Reshaping an antibody interface with a GIY-YIG homing endonuclease

The antibody Fv covered a patch of helix and loop on its target, a GIY-YIG homing endonuclease from Lachnospiraceae. A helix bearing glutamates, a phenylalanine and an asparagine lay alongside a loop near the N terminus and a largely polar stretch near the C terminus. All structures and outcomes here were computed, and experiments might show otherwise.

Target sequence: MANWYKNLYVGETAKGRERKIRHQVNRGRFLPGLYLITYAANEKDQLDIIESRYLVQKRVRNTLPEIIGVAFGYQEALEIVREIAEEAFENTGDCDFRHFLQSNTPRQSSGASNL

Starting antibody: VH: EVQLVQSGAEVKKPGASVKVSCKASGYTFTRYHIYWVRQAPGQGLEWIGEIRPQNDGTNFNEKFKSRATLTVDTSTSTAYLELSSLRSEDTAVYYCARGKIAGYWGQGTLVTVSS VL: DIQMTQSPSSLSASVGDRVTITCKASQNIDDKLAWFQQKPGKAPKGLIRSASTLESGVPSRFSGSGSGTDFTLTISSLQPEDFATYYCQQYYSDSLTFGQGTKVEIK

Numbering is sequential along each chain. Antibody residues are marked VH or VL, and all others belong to the target. Each trial was built on and compared with the best design so far, called the template.

In trial 1, the model suggested that VH Arg52Leu greatly hindered recognition of the target. The arginine, in CDR-H2, had only grazed Ser103. Leucine settled against Asn104, but hydrogen bonds nearby were rearranged: some formed, while VH Thr30 lost its bond to Asn104 and VH Arg31 its bond to the Leu8 backbone. The arginine may therefore have helped position CDR-H1, and it was retained.

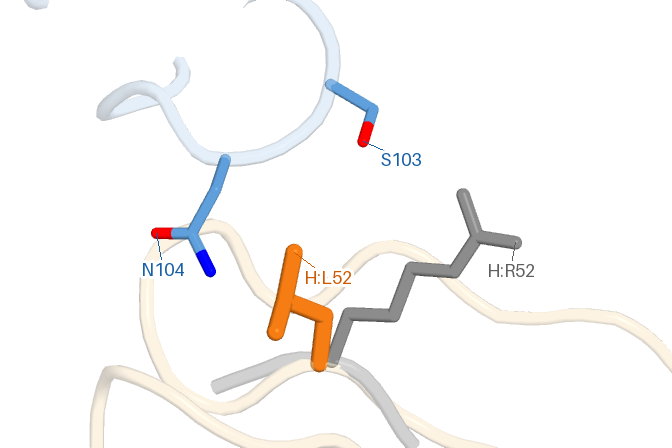
VH Arg52Leu beside target Ser103 and Asn104, with the old side chain gray, the new one orange and target residues blue. Each close-up shows one of several predicted models, with close polar atoms joined by dashes; the text goes by what most predictions agree on, which may be fewer bonds.

The VH Gly103Lys mutant of trial 2 was expected to bind more avidly than the template, and took its place. Glycine had made no steady contact from this CDR-H3 position. Lysine just reached Glu90, and VH Ile101 gained packing against the same glutamate. A positive charge near an acidic helix plausibly helped.

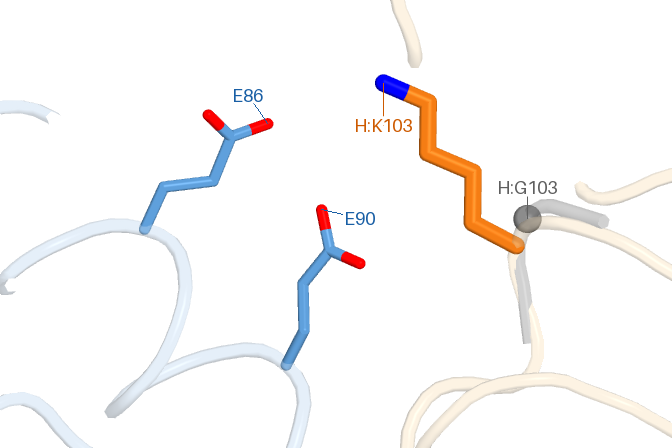
VH Gly103Lys with target Glu86 and Glu90.

Given VH Thr30Ile + Arg31Met + Tyr32Phe + Asn55Gln in trial 3, predicted binding dropped sharply. VH Met31 and VH Phe32 found Phe100, but the hydrogen bonds from VH Arg31 to Asn7 and Leu8 disappeared. So did those from VH Thr30 and VH Asn55 to the C-terminal stretch. Lost polar contacts probably outweighed the new packing, though no single replacement could be blamed.

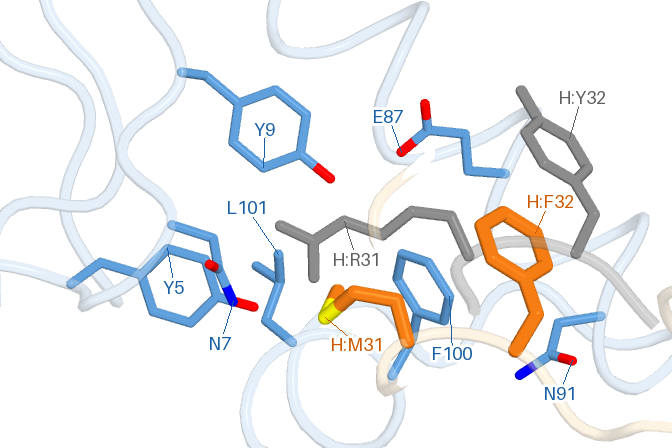
VH Arg31Met + Tyr32Phe among target residues including Asn7, Tyr9, Glu87, Asn91 and Phe100.

Applied in trial 4, VH Gly99Glu was predicted to be highly detrimental to binding. The glycine had lain just within reach of Glu90 and Asn91, and the mutant could not be placed reliably on the target. Crowding and repulsion from Glu90 were both possible causes.

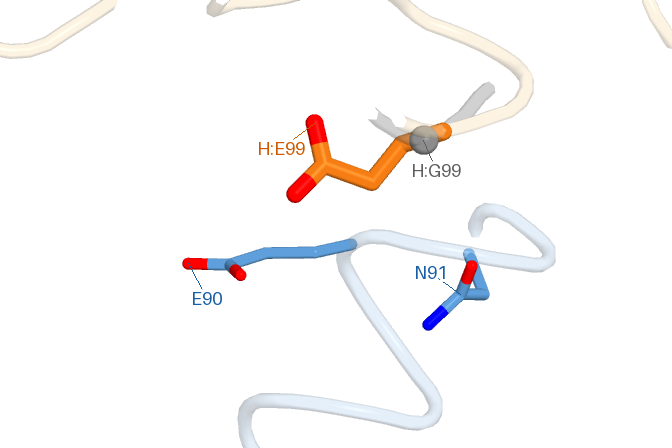
VH Gly99Glu with target Glu90 and Asn91.

Computed affinity after VH Gln54His, in trial 5, was much reduced. The CDR-H2 glutamine had hydrogen-bonded to Asn7 while lying along Asn104, Thr105 and Pro106. Histidine bonded to the Asn104 backbone but let go of Asn7 and Pro106, perhaps because its rigid ring fitted poorly between the target loops.

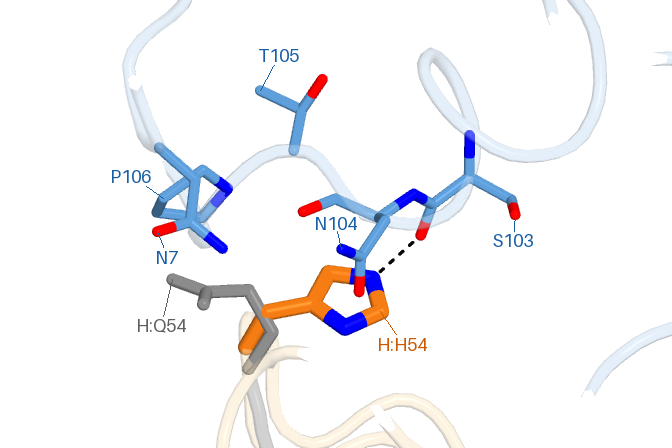
VH Gln54His with target Asn7 and Ser103 through Pro106.

In trial 6, the model suggested that VL Lys32Arg had little effect on recognition. The CDR-L1 lysine had donated a hydrogen bond to the Gly93 backbone, whereas arginine merely brushed Gly93 and Asp94. That bond seemed dispensable, at least with the charge preserved, and the template stood.

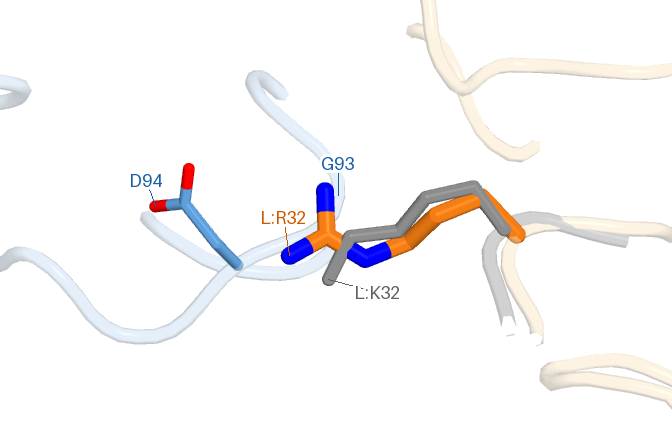
VL Lys32Arg with target Gly93 and Asp94.

The VH His33Tyr mutant of trial 7 was expected to bind more tightly than the template. Tyrosine kept the backbone hydrogen bond and packing that histidine had made with Asn91, and extended to Phe100 and Asn104. The larger ring probably helped by covering more surface, and it was carried forward.

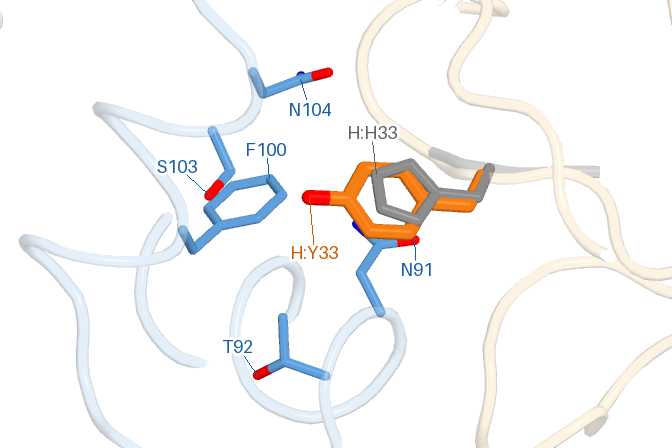
VH His33Tyr with target residues including Asn91, Phe100 and Asn104.

With VH Tyr33Leu + Gln54Ile + Ile101Leu + Ala102Leu in trial 8, predicted binding rose, and all four entered the template. VH Leu33 held Asn91 but gave up Phe100 and Asn104. VH Ile54 exchanged the hydrogen bond to Asn7 for packing, VH Leu101 preserved the contacts with Phe89 and Glu90, and VH Leu102, like the alanine, made no lasting contact. Meanwhile VH Arg52 settled against Ser103 and Asn104, hydrogen-bonding to the latter, possibly in space vacated by the tyrosine. The gain could be credited only to the set.

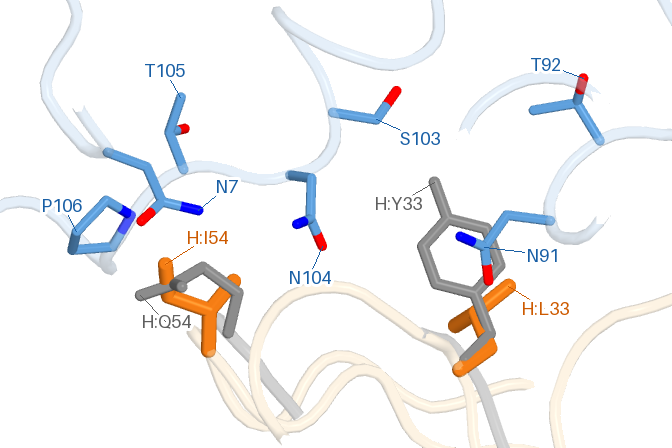
VH Gln54Ile + Tyr33Leu with target residues including Asn7, Asn91, Asn104 and Pro106.

Applied in trial 9, VL Ser50Phe was predicted to be roughly neutral for binding. The CDR-L2 serine had scarcely met Phe89, while phenylalanine rested against it. Pairing aromatic rings is often favorable, but this contact brought no evident benefit, and serine stayed.

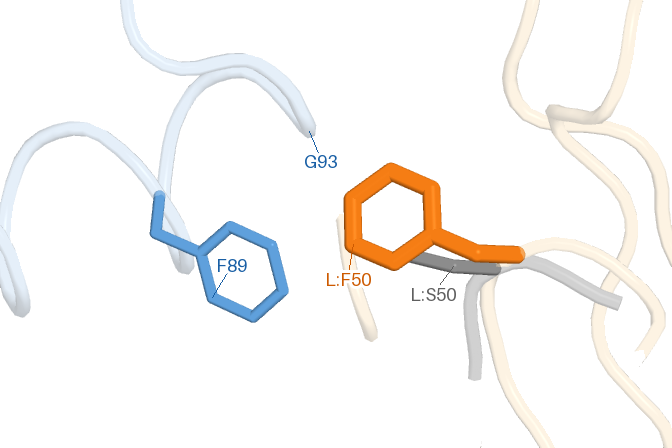
VL Ser50Phe with target Phe89 and Gly93.

Modelled affinity after VH Arg31Phe, in trial 10, was greatly reduced. Phenylalanine retained the packing against Tyr9 and Glu87 and the backbone bond to Asn91. Its ring could not, however, reproduce the arginine's hydrogen bonds to the Asn7 side chain and the backbone of Asn7 and Leu8. Those bonds, and perhaps the positive charge beside Glu87, appeared to matter more than bulk.

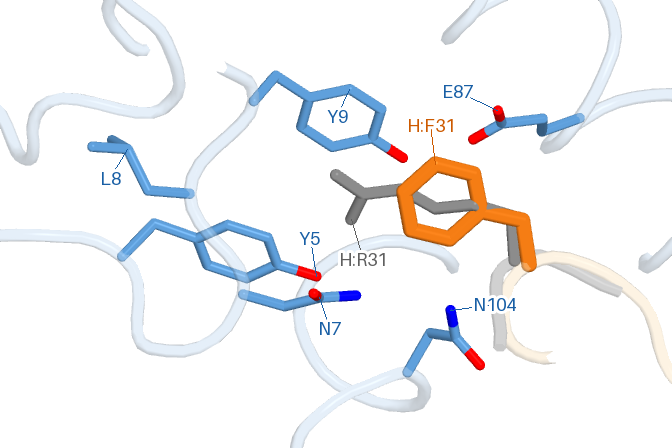
VH Arg31Phe with target residues including Asn7, Leu8, Tyr9 and Glu87.

In trial 11, the model suggested that VH Asn55Ser left recognition about the same. Serine kept the backbone bond and packing with Arg107, but lost contact with Pro106 and the hydrogen bonds to the Ser103 and Thr105 backbone. Such bonds may gain little over bonds to water. The template kept asparagine.

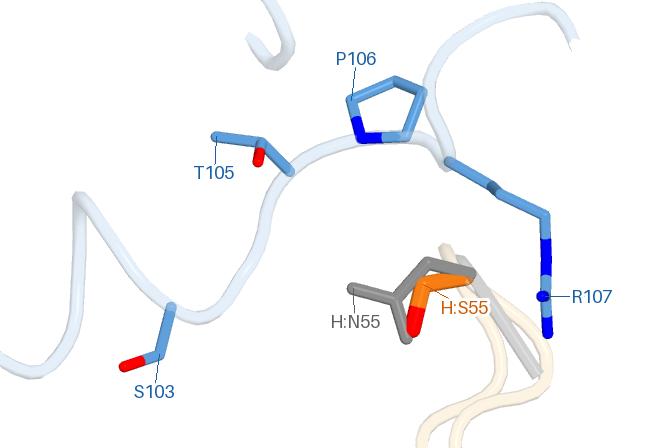
VH Asn55Ser with target Ser103, Thr105, Pro106 and Arg107.

The VH Tyr32Glu mutant of trial 12 was expected to bind far less avidly than the template. Tyrosine had lain across Glu87 and Glu90. Glutamate still touched Glu87 and gained a hydrogen bond to Asn91, but it brought a negative charge close to Glu90. Repulsion, together with loss of the ring, was the likely cost.

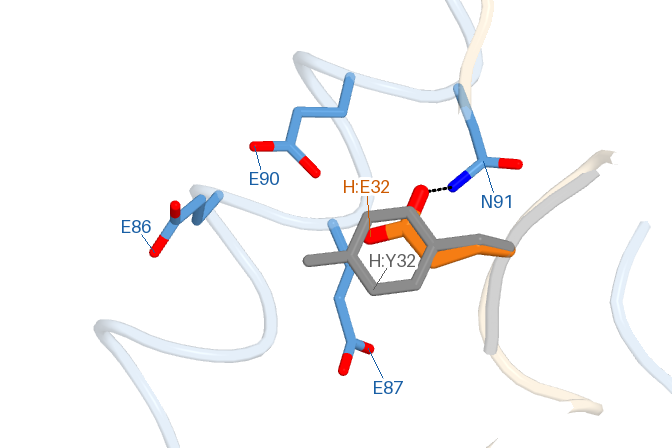
VH Tyr32Glu with target Glu86, Glu87, Glu90 and Asn91.

Given VH Gly99Phe + VH Lys103Arg + VH Tyr104Asp + VL Tyr91Asp in trial 13, predicted binding fell steeply. In the template, VH Lys103 by now formed a salt bridge with Glu90, VL Tyr91 leaned on Gly93, and VH Tyr104 had no stable contact. No dependable arrangement emerged for the mutant, so contacts could not explain the result. Bulk in place of VH Gly99 and added acids near an acidic surface were both suspects.

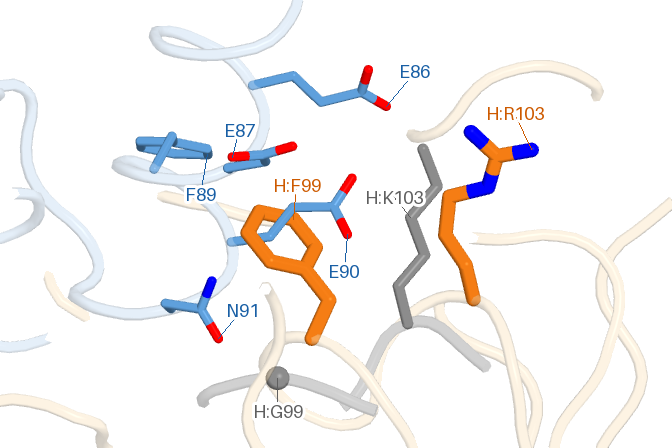
VH Gly99Phe + Lys103Arg laid onto the template's pose, with target Glu86, Glu87, Phe89, Glu90 and Asn91.

Applied in trial 14, VH Ile54Ser was predicted to be about neutral for binding and was not adopted. Serine surrendered the isoleucine's packing against Asn7, Thr105 and Pro106 but hydrogen-bonded to Asn104, while VH Thr30 gained a bond to Asn7. The polar gains apparently offset the lost packing.

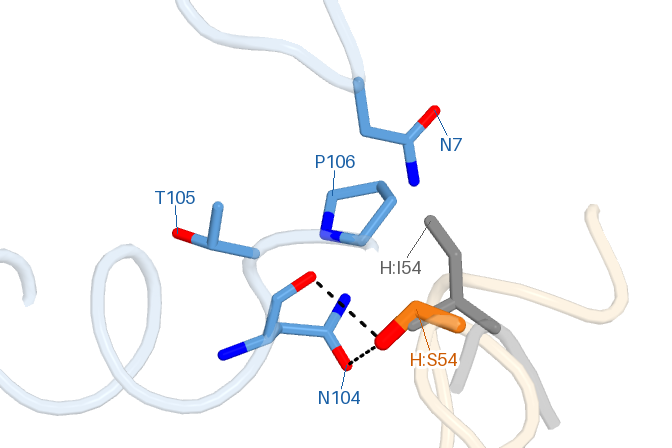
VH Ile54Ser with target Asn7, Asn104, Thr105 and Pro106.

Computed affinity after VH Tyr32Phe + VH Leu101Ala + VL Ser50Tyr + VL Tyr91Trp, in trial 15, was much reduced. VH Phe32 kept the tyrosine's contacts and added Asn91, VL Tyr50 bonded to the Gly93 backbone, and VL Trp91 remained against Gly93. VH Ala101 held its backbone bond to Glu90 but no longer reached Phe89. That lost hydrophobic contact was a plausible cause, although it was never tested alone.

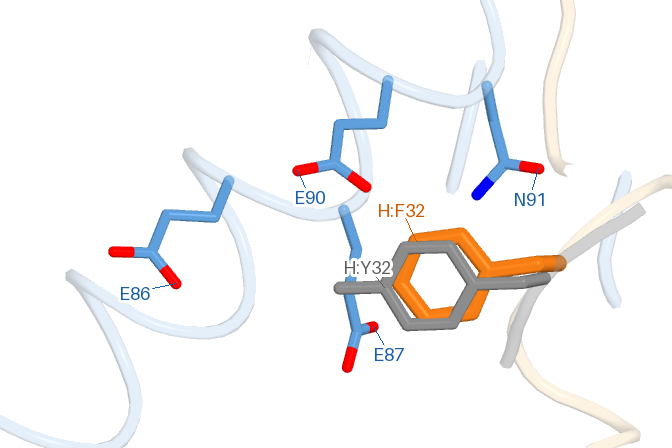
VH Tyr32Phe with target Glu86, Glu87, Glu90 and Asn91.

In trial 16, the model suggested that VH Arg31His + Ile54Leu + Gly99Lys + Tyr104Lys severely hindered recognition. The complex was too uncertain for new contacts to be read. The set removed the arginine that bonded to Asn7 and Leu8, and again put a side chain on VH position 99. Acidic, aromatic and basic residues there had all accompanied uncertain complexes, hinting at a need for glycine's size or flexibility, though only glutamate was tried alone.

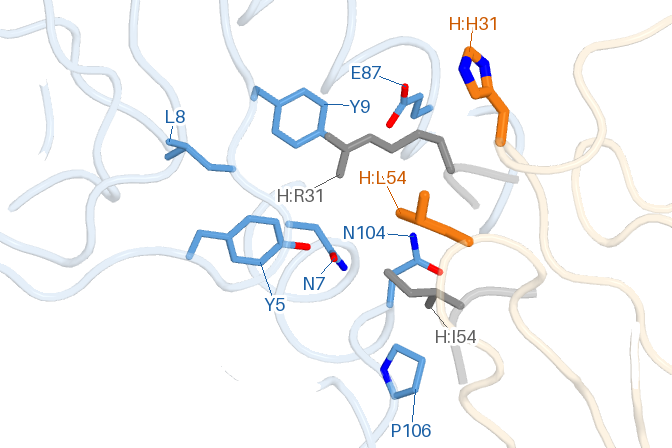
VH Arg31His + Ile54Leu with target residues including Asn7, Leu8, Tyr9, Glu87 and Pro106.

The VH Ile54Val mutant of trial 17 was expected to bind much as the template did, so isoleucine stayed. The shorter valine lost Asn7 but still lay along Asn104, Thr105 and Pro106, suggesting that contact with Asn7 from this position was not essential.

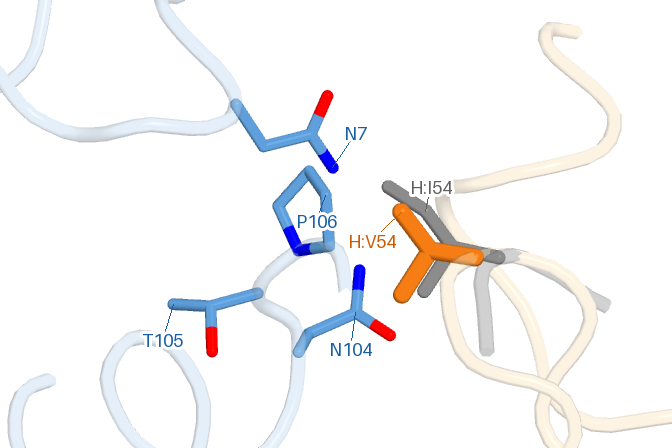
VH Ile54Val with target Asn7, Asn104, Thr105 and Pro106.

The best design overall was the template from trial 8, predicted to bind far better than the starting antibody. Relative to the start, it carried VH His33Leu + Gln54Ile + Ile101Leu + Ala102Leu + Gly103Lys, and its interface was modelled with confidence.

Final antibody: VH: EVQLVQSGAEVKKPGASVKVSCKASGYTFTRYLIYWVRQAPGQGLEWIGEIRPINDGTNFNEKFKSRATLTVDTSTSTAYLELSSLRSEDTAVYYCARGKLLKYWGQGTLVTVSS VL: DIQMTQSPSSLSASVGDRVTITCKASQNIDDKLAWFQQKPGKAPKGLIRSASTLESGVPSRFSGSGSGTDFTLTISSLQPEDFATYYCQQYYSDSLTFGQGTKVEIK

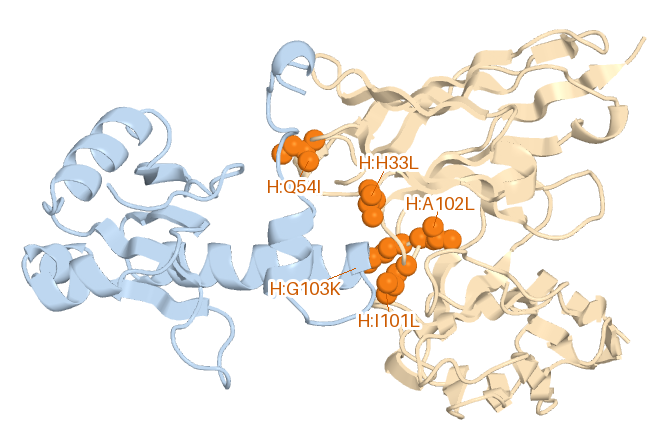
The final complex, with the target pale blue, the antibody pale orange and side chains that differ from the start as orange spheres.

The predictions favored a binder that met the acidic helix with positive charge and close packing. VH Arg98 and VH Lys103 formed salt bridges with Glu90, VH Tyr32 covered Glu87 and Glu90, and a large aliphatic residue at VH 101 reached Phe89. Backbone hydrogen bonds from CDR-H1 and CDR-H3 held Asn91 and Glu90. Toward the target loops, the predictions favored arginine at VH 31, bonding to Asn7 and Leu8, and at VH 52, beside Ser103 and Asn104. VH 33 did well with tyrosine, or with leucine alongside its companion replacements.

There was more freedom at VH 54, where isoleucine, valine and serine fared alike, and the single replacements at VH 55, VL 32 and VL 50 changed little. The predictions argued against acidic residues near Glu90, hydrophobic substitutes for VH Arg31 or VH Arg52, histidine at VH 54 and replacing VH Gly99, and, less certainly, against shortening VH Leu101.